The starting design is a 120-residue nanobody (VHH) modelled against a DUF3806 domain-containing protein from Cyanobacteriota.

Target sequence: MTVANEQITDASSNSGLSNFRITVEGLLELLDLEEEDEYGILRPTEYAFRTAMKLIAEAYDSMGNSFPKCSIGTDDQGSIRLAWQNLNTDCRVRLFCPSNAEDTAYIYHQKNQEYKSEDLISASTLVHWLEWFNQV

Starting design: DVQLVESGGGLVQAGGSLRLSCAASGFRFSAYDMYWGRQAPGKGREWVSFIWAYTGDTAYASSVKGRFTISRDNAKNTLYLQMNNLKPEDTALYYCAKAKDFFPDEVDSWGQGTQVTVSS

This is the structural model for those sequences.
């Protein structure tokens, strides 16, 4: 596991394939969660899962070895959340995958104290901001 | 259902320190970004500090950067604000807030606040 400016201390390959595989494994592990806990919906909805998987797969297809490592989580609404951050440059990208089709996925990006969110219509938006993330 | 209860405010001399706490319940605390905000008498509300879910990253208003430190303890469902080198202009009602979704620019719920008064 890892190296170079990553939040992880492992000496793993820095290849995008390794990062992509870890991300996919993390998404699949969310499907093993209980449906609910004391706070609400714990296991993400099928819609959130398919949205995250589609966006991640398409981003990896475009970026290849440039695909960066992320953290994955869920909430109490059945959504999926992915986060990329570079603590050295104070740069962050976050992807929100909603629990159902009535909401739109969106992306949040921040450098220092400047941040913005925008609706994510396609994986090209995600790729744009992950490429930005890699340059900083 | 969501409950946020602030504590730790009080009267302190300029240059002093205080640590605020916010006890949270009714939601999966670890999944949500959290804020500290403040409101001085006769002024609008302003954000002070923000801490991201998952990564623990932080952001600060320029007026407090270097003096205040936000932190969270997910095991205790508690948000903290360590305030050092306090100035009279820091006098305000301080409140914690839960972000509506994933972003700090929209508040879903907030507490009643704890008063901080800094004397010169």
């Amino acid at each position: 596991m890892t190296v170079a400016n990553e939040q992880i201390t492992d000496a793993s390959s820095n290849s995008g394939l390794s990062n992509f595989r870890i991300t996919v494994e993390g998404l699949l592990e969310l499907l093993d969660l209980e449906e609910e806990d004391e706070y609400g919906i714990l296991r993400p909805t099928e819609y959130a899962f398919r949205t995250a998987m589609k966006l991640i797969a398409e981003a990896y297809d475009s970026m290849g070895n440039s695909f960066p490592k992320c953290s994955i989580g869920t909430d109490d609404q059945g959504s999926i959340r992915l986060a990329w951050q570079n603590l050295n440059t104070d740069c962050r990208v976050r992807l929100f995958c909603p629990s159902n089709a009535e909401d739109t996925a969106y992306i949040y990006h921040q450098k220092n104290q400047e941040y913005k969110s925008e609706d994510l219509i396609s994986a090209s938006t995600l790729v744009h901001w992950l490429e930005w993330f890699n340059q900083v | 259902d969501v409950q946020l209860v602030e504590s730790g405010g009080g009267l302190v001399q300029a240059g002093g320190s205080l640590r605020l706490s916010c006890a949270a319940s009714g939601f999966r605390f670890s999944a949500y970004d959290m804020y500290w905000g403040r409101q001085a008498p006769g002024k609008g509300r302003e954000w002070v500090s923000f801490i991201w879910a998952y990564t623990g990253d932080t952001a600060y208003a320029s007026s407090v950067k270097g003096r205040f430190t936000i932190s969270r303890d997910n095991a205790k469902n508690t948000l903290y604000l360590q305030m050092n080198n306090l100035k009279p202009e820091d006098t305000a009602l301080y409140y914690c807030a839960k972000a509506k979704d994933f972003f700090p620019d929209e508040v879903d719920s907030w507490g009643q606040g704890t008063q901080v008064t800094v004397s010169s």

Numbering is sequential along each chain and follows no antibody scheme. The binder's CDR1 lies against target loops, where its Arg28 pairs with Asp37 and its Tyr32 hydrogen-bonds to Asp76. CDR2 and CDR3 cover the target's strands, with binder Asp33, Trp52 and Phe102 gathered around target Arg94. All structures and outcomes described here are predictions from a structural model, and none has been measured.

## Trial 1: positions 28 and 105

The binder is changed by R28D/D105N, and what follows for predicted binding is impairment. In the reference (the best design so far, here the start), binder Arg28 forms a salt bridge with target Asp37, rests against Tyr39, Leu42 and Asp76, and hydrogen-bonds to the backbone of Ile41 and Asp75. Binder Asp105 lies against target Tyr115. The variant cannot be placed reliably. Aspartate may be repelled by the acidic loops, but the two replacements are not separated.

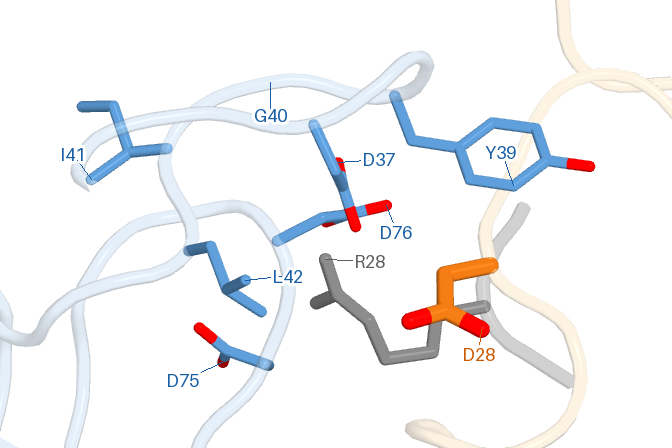
R28D, with the old side chain in gray, the new one in orange and target residues, including Asp37, Asp75 and Asp76, in blue. Only one of the repeated predictions is pictured each time, with dashes for its possible hydrogen bonds; the text goes by what most predictions agree on, which may be fewer bonds.

## Trial 2: positions 54 and 105

Given Y54L/D105Y, the variant is expected to surpass the reference in binding the target. In CDR2, Tyr54 touches target Gly73 and hydrogen-bonds to the Thr74 backbone, whereas leucine settles against target Ile72 and Arg81. In CDR3, Tyr105 keeps the contact with target Tyr115, reaches Tyr108 and hydrogen-bonds to Gln110.

The pose shifts, adding hydrogen bonds from the binder's Ala53 backbone to target Arg94 and from framework Asn77 to target Tyr39, and bringing binder Arg28 against target Asp75. Better nonpolar packing at either replaced position could explain the gain. Both replacements are carried forward in the new reference.

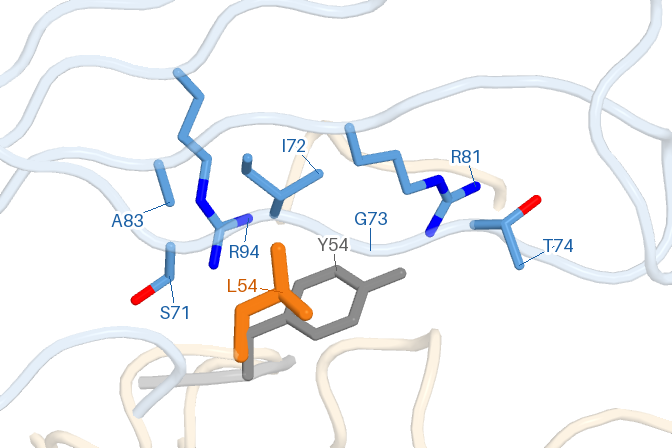
Y54L beside target Ile72, Gly73, Thr74 and Arg81.

## Trial 3: positions 26 and 28

The G26E/R28F variant is predicted to be a far worse binder than the reference. Binder Gly26 only grazes target Tyr39, while binder Arg28 is closely engaged with the acidic loops. No dependable pose emerges. Phenylalanine cannot supply arginine's salt bridge or side-chain hydrogen bonds, and glutamate adds negative charge nearby, so either may contribute.

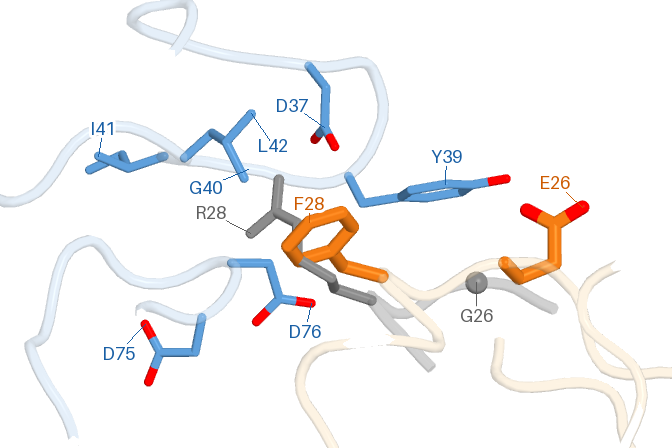
G26E/R28F near target Asp37, Tyr39, Leu42 and Asp76.

## Trial 4: position 54

The predicted effect of L54D on binding is negative. Aspartate gains a salt bridge with target Arg94 but gives up leucine's packing against Ile72 and Arg81. The binder also loses the hydrogen bonds from its Arg28 and Ala53 to target Ile41 and Arg94, respectively, and the contact of its Asp57 with target Gln85. Nonpolar packing appears more useful here than another charge pair.

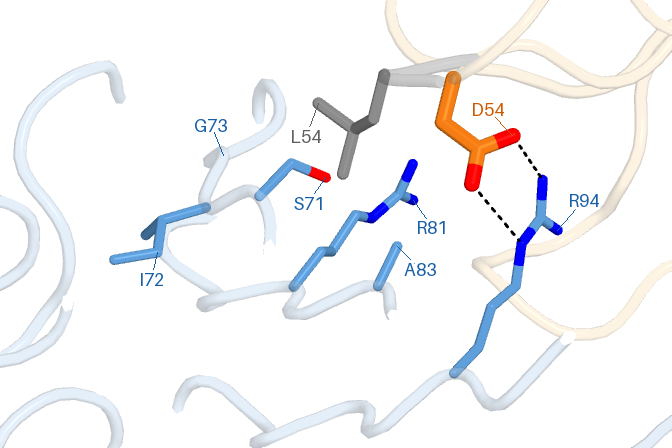
L54D among target Ile72, Arg81 and Arg94.

## Trial 5: position 55

The binder is changed by T55G, and modelled binding weakens. Threonine rests against target Gln85 and hydrogen-bonds to it, while glycine hardly reaches it. Binder Ala53 loses its bond to target Arg94, and binder Arg28 loses some contact with target Asp75 and Asp76. Glycine may also loosen CDR2 through its flexibility.

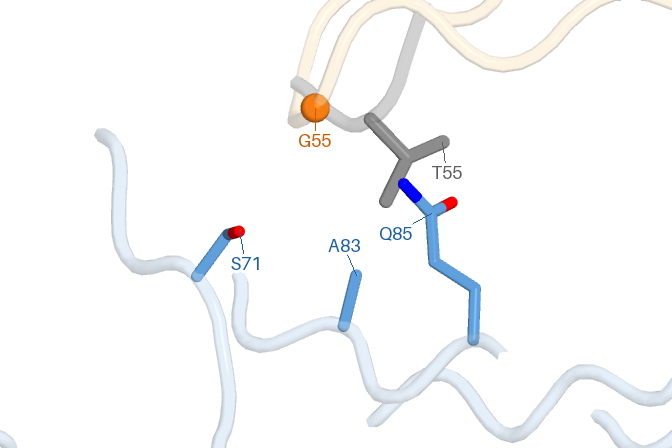
T55G beside target Ser71, Ala83 and Gln85.

## Trial 6: positions 101 and 105

Given D101I/Y105F, the variant is expected to fall far short of the reference in binding. Isoleucine removes the charge that pairs binder Asp101 with target Arg81, and phenylalanine lacks the hydroxyl of binder Tyr105, a residue that hydrogen-bonds to target Gln110. The variant's placement is uncertain, and the loss cannot be assigned to either replacement alone.

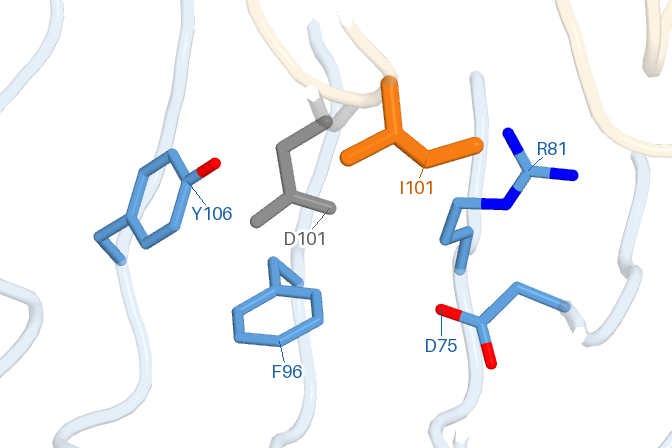
D101I near target Asp75, Arg81, Phe96 and Tyr106.

## Trial 7: positions 54 and 55

Against this target, the L54Y/T55G variant is computed to be a much worse binder than the reference. It removes the leucine lying against target Ile72 and Arg81 and the threonine bonded to target Gln85, and it yields no reliable pose. The drop exceeds that for T55G alone, suggesting that the return to bulky tyrosine adds a cost, at least beside glycine.

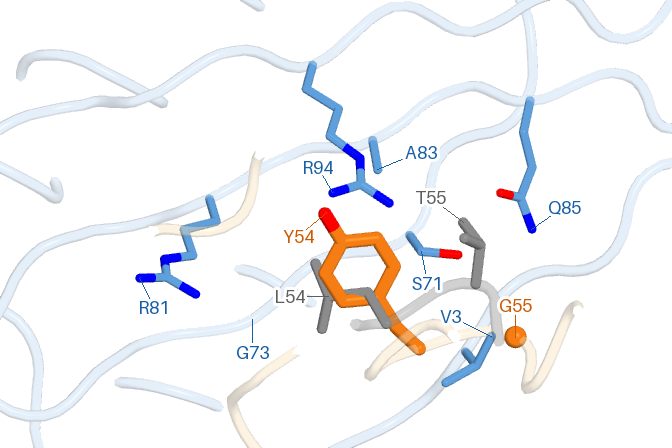
L54Y/T55G with target Gly73, Arg81, Ala83 and Gln85.

## Trial 8: position 32

The modelled effect of Y32R on binding is negative. Tyrosine's packing and hydrogen bond with target Asp76 give way to a salt bridge, and binder Phe102 gains packing against target Tyr106. However, binder Arg28 loses its packing against target Asp75 and its backbone bond to Asp76, and binder Ala53 loses its bond to target Arg94. The charge match seems not to repay these disturbances.

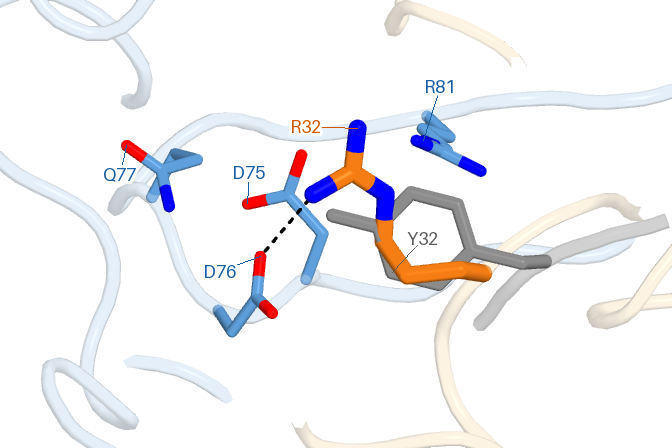
Y32R beside target Asp75, Asp76, Gln77 and Arg81.

## Trial 9: positions 28 and 102

The binder is changed by R28F/F102Y, and the predicted result is a severe impairment of binding. In the reference, binder Phe102 nestles among target Arg81, Leu82, Arg94, Leu95 and Phe96, where an added hydroxyl might fit poorly. The variant has no trustworthy pose to test this idea. It also lacks binder Arg28, so the cost of F102Y itself is unknown.

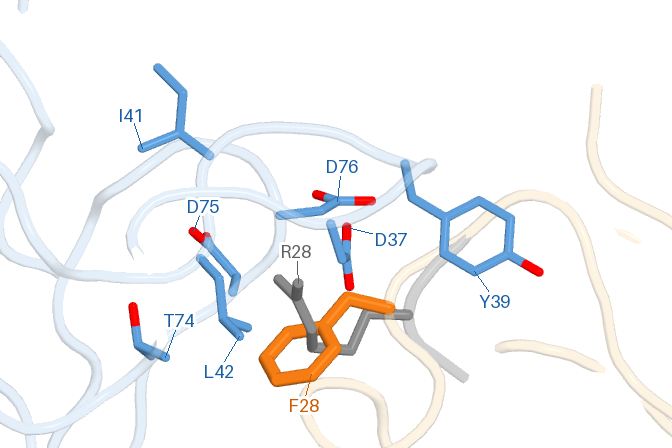
R28F among target Asp37, Tyr39, Asp75 and Asp76.

## Trial 10: position 105

Given Y105V, the variant is expected to bind less well than the reference. Valine still touches target Tyr115 but loses the contact with Tyr108 and the hydrogen bond to Gln110. A short, nonpolar side chain apparently cannot span this partly aromatic, partly polar patch.

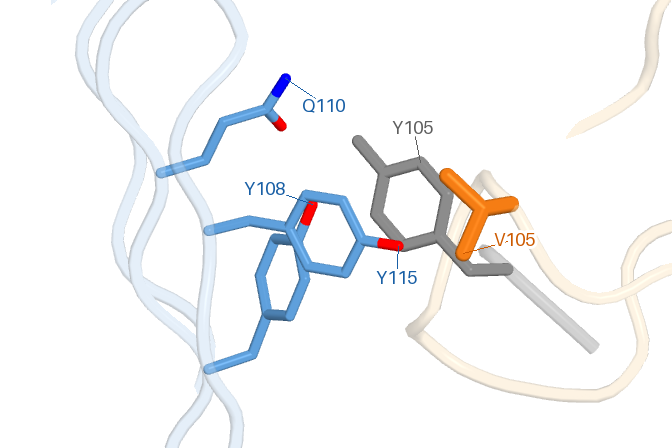
Y105V facing target Tyr108, Gln110 and Tyr115.

## Trial 11: position 57

The D57S variant is predicted to be a worse binder than the reference. Aspartate forms a salt bridge with target Arg92 and lies against Gln85 and Leu87, whereas serine hydrogen-bonds to Gln85 and Arg92. Binder Tyr32 gains contact with target Arg81, but binder Ala53 and Tyr105 lose their links to target Arg94 and Tyr108, respectively. Neutral hydrogen bonds are probably an incomplete substitute for the charge pair.

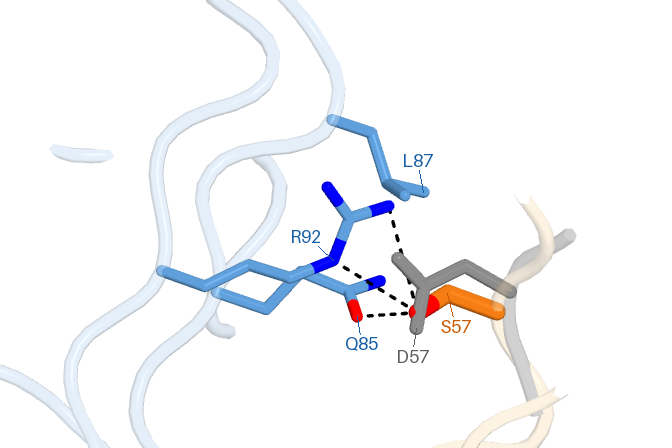
D57S beside target Gln85, Leu87 and Arg92.

## Trial 12: position 105

The computed effect of Y105L on binding is negative. Like valine, leucine keeps target Tyr115 while giving up Tyr108 and Gln110. Binder Trp52 and Asp57 gain packing against target Gln110 and Arg92, respectively, and binder Arg28 loses its bond to the target's Ile41 backbone. A larger aliphatic group thus seems unable to stand in for tyrosine's ring and hydroxyl.

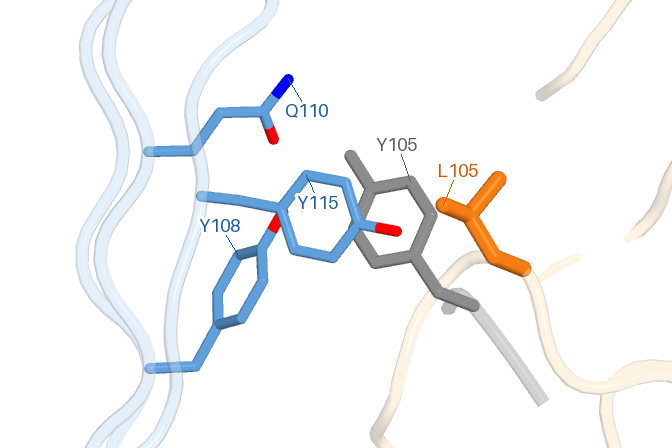
Y105L facing target Tyr108, Gln110 and Tyr115.

## Trial 13: position 103

The binder is changed by F103K, and what follows for predicted binding is a large enhancement. Phenylalanine lies against target Tyr108, Tyr115 and Ser117, whereas lysine lies against Tyr106 and Ser117. Binder Leu54 gains contact with target Ala83, and binder Tyr105 loses contact with target Tyr108. A flexible chain with a charged tip may suit this hydroxyl-rich surface, but the contacts do not explain the size of the gain. F103K is carried forward in the new reference.

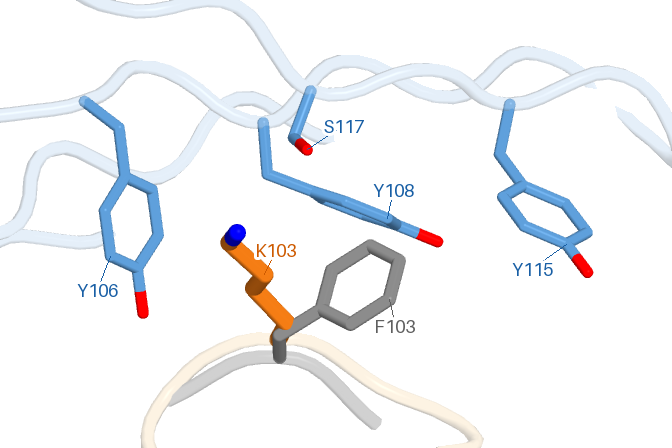
F103K among target Tyr106, Tyr108, Tyr115 and Ser117.

## Trial 14: position 52

Given W52D, the variant is expected to fall short of the reference in binding. Tryptophan rests against target Arg92 and Arg94, while aspartate only forms a salt bridge with Arg94. Binder Ala53 loses its bond to that arginine, and binder Arg28 its packing against target Asp75. A broad ring probably complements the two target arginines better than a small acid does.

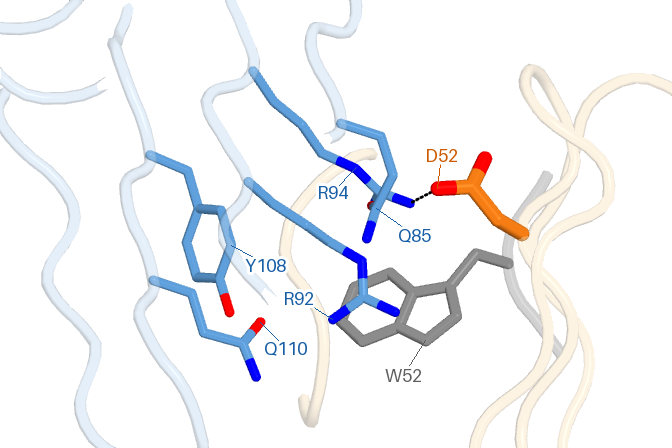
W52D near target Arg92, Arg94 and Gln110.

## Trial 15: positions 32 and 33

The Y32R/D33Y variant is predicted to be a far worse binder than the reference. It removes the tyrosine bonded to target Asp76 and the aspartate paired with target Arg94, and no convincing pose results. Y32R alone costs less, which points to a role for binder Asp33, although that comparison rests on an earlier reference.

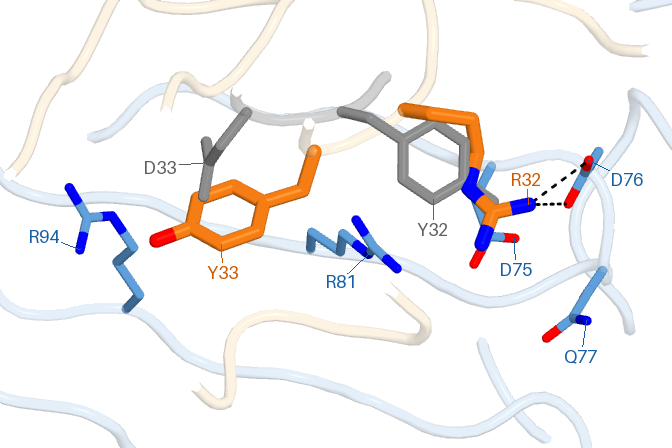
Y32R/D33Y with target Asp76, Arg81 and Arg94.

## Final design and target preferences

The best design is the trial 13 variant, which carries Y54L/F103K/D105Y. It is predicted to bind far better than the start, and its interface is modelled with moderate confidence.

Final design: DVQLVESGGGLVQAGGSLRLSCAASGFRFSAYDMYWGRQAPGKGREWVSFIWALTGDTAYASSVKGRFTISRDNAKNTLYLQMNNLKPEDTALYYCAKAKDFKPYEVDSWGQGTQVTVSS

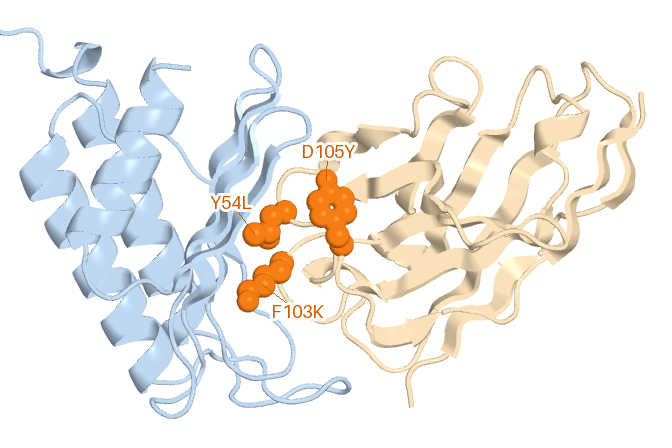
The final complex, with the target in pale blue, the binder in pale orange and the side chains of Y54L/F103K/D105Y as orange spheres.

At the target's acidic loops, the predictions favor arginine at binder position 28, combining a salt bridge with packing and bonds to the target backbone, and tyrosine at 32. On the basic strands, they favor aspartates at binder positions 33 and 57, paired with target Arg94 and Arg92, and a broad aromatic at 52. Binder Phe102 is closely packed against the same strands. The case for positions 28, 33 and 102, and for retaining binder Asp101, rests on contacts and paired replacements only.

Elsewhere in the binder, the predictions favor a medium-sized aliphatic at 54, threonine over glycine at 55, lysine over phenylalanine at 103, and tyrosine at 105 to reach target Gln110 and Tyr115. They disfavor aliphatic side chains at 105 and the exchange of packing for a new salt bridge at 32, 52 or 54. Several of the variants predicted to be weaker also lose the backbone hydrogen bond from binder Ala53 to target Arg94, which suggests that a replacement should leave the seating of CDR2 undisturbed.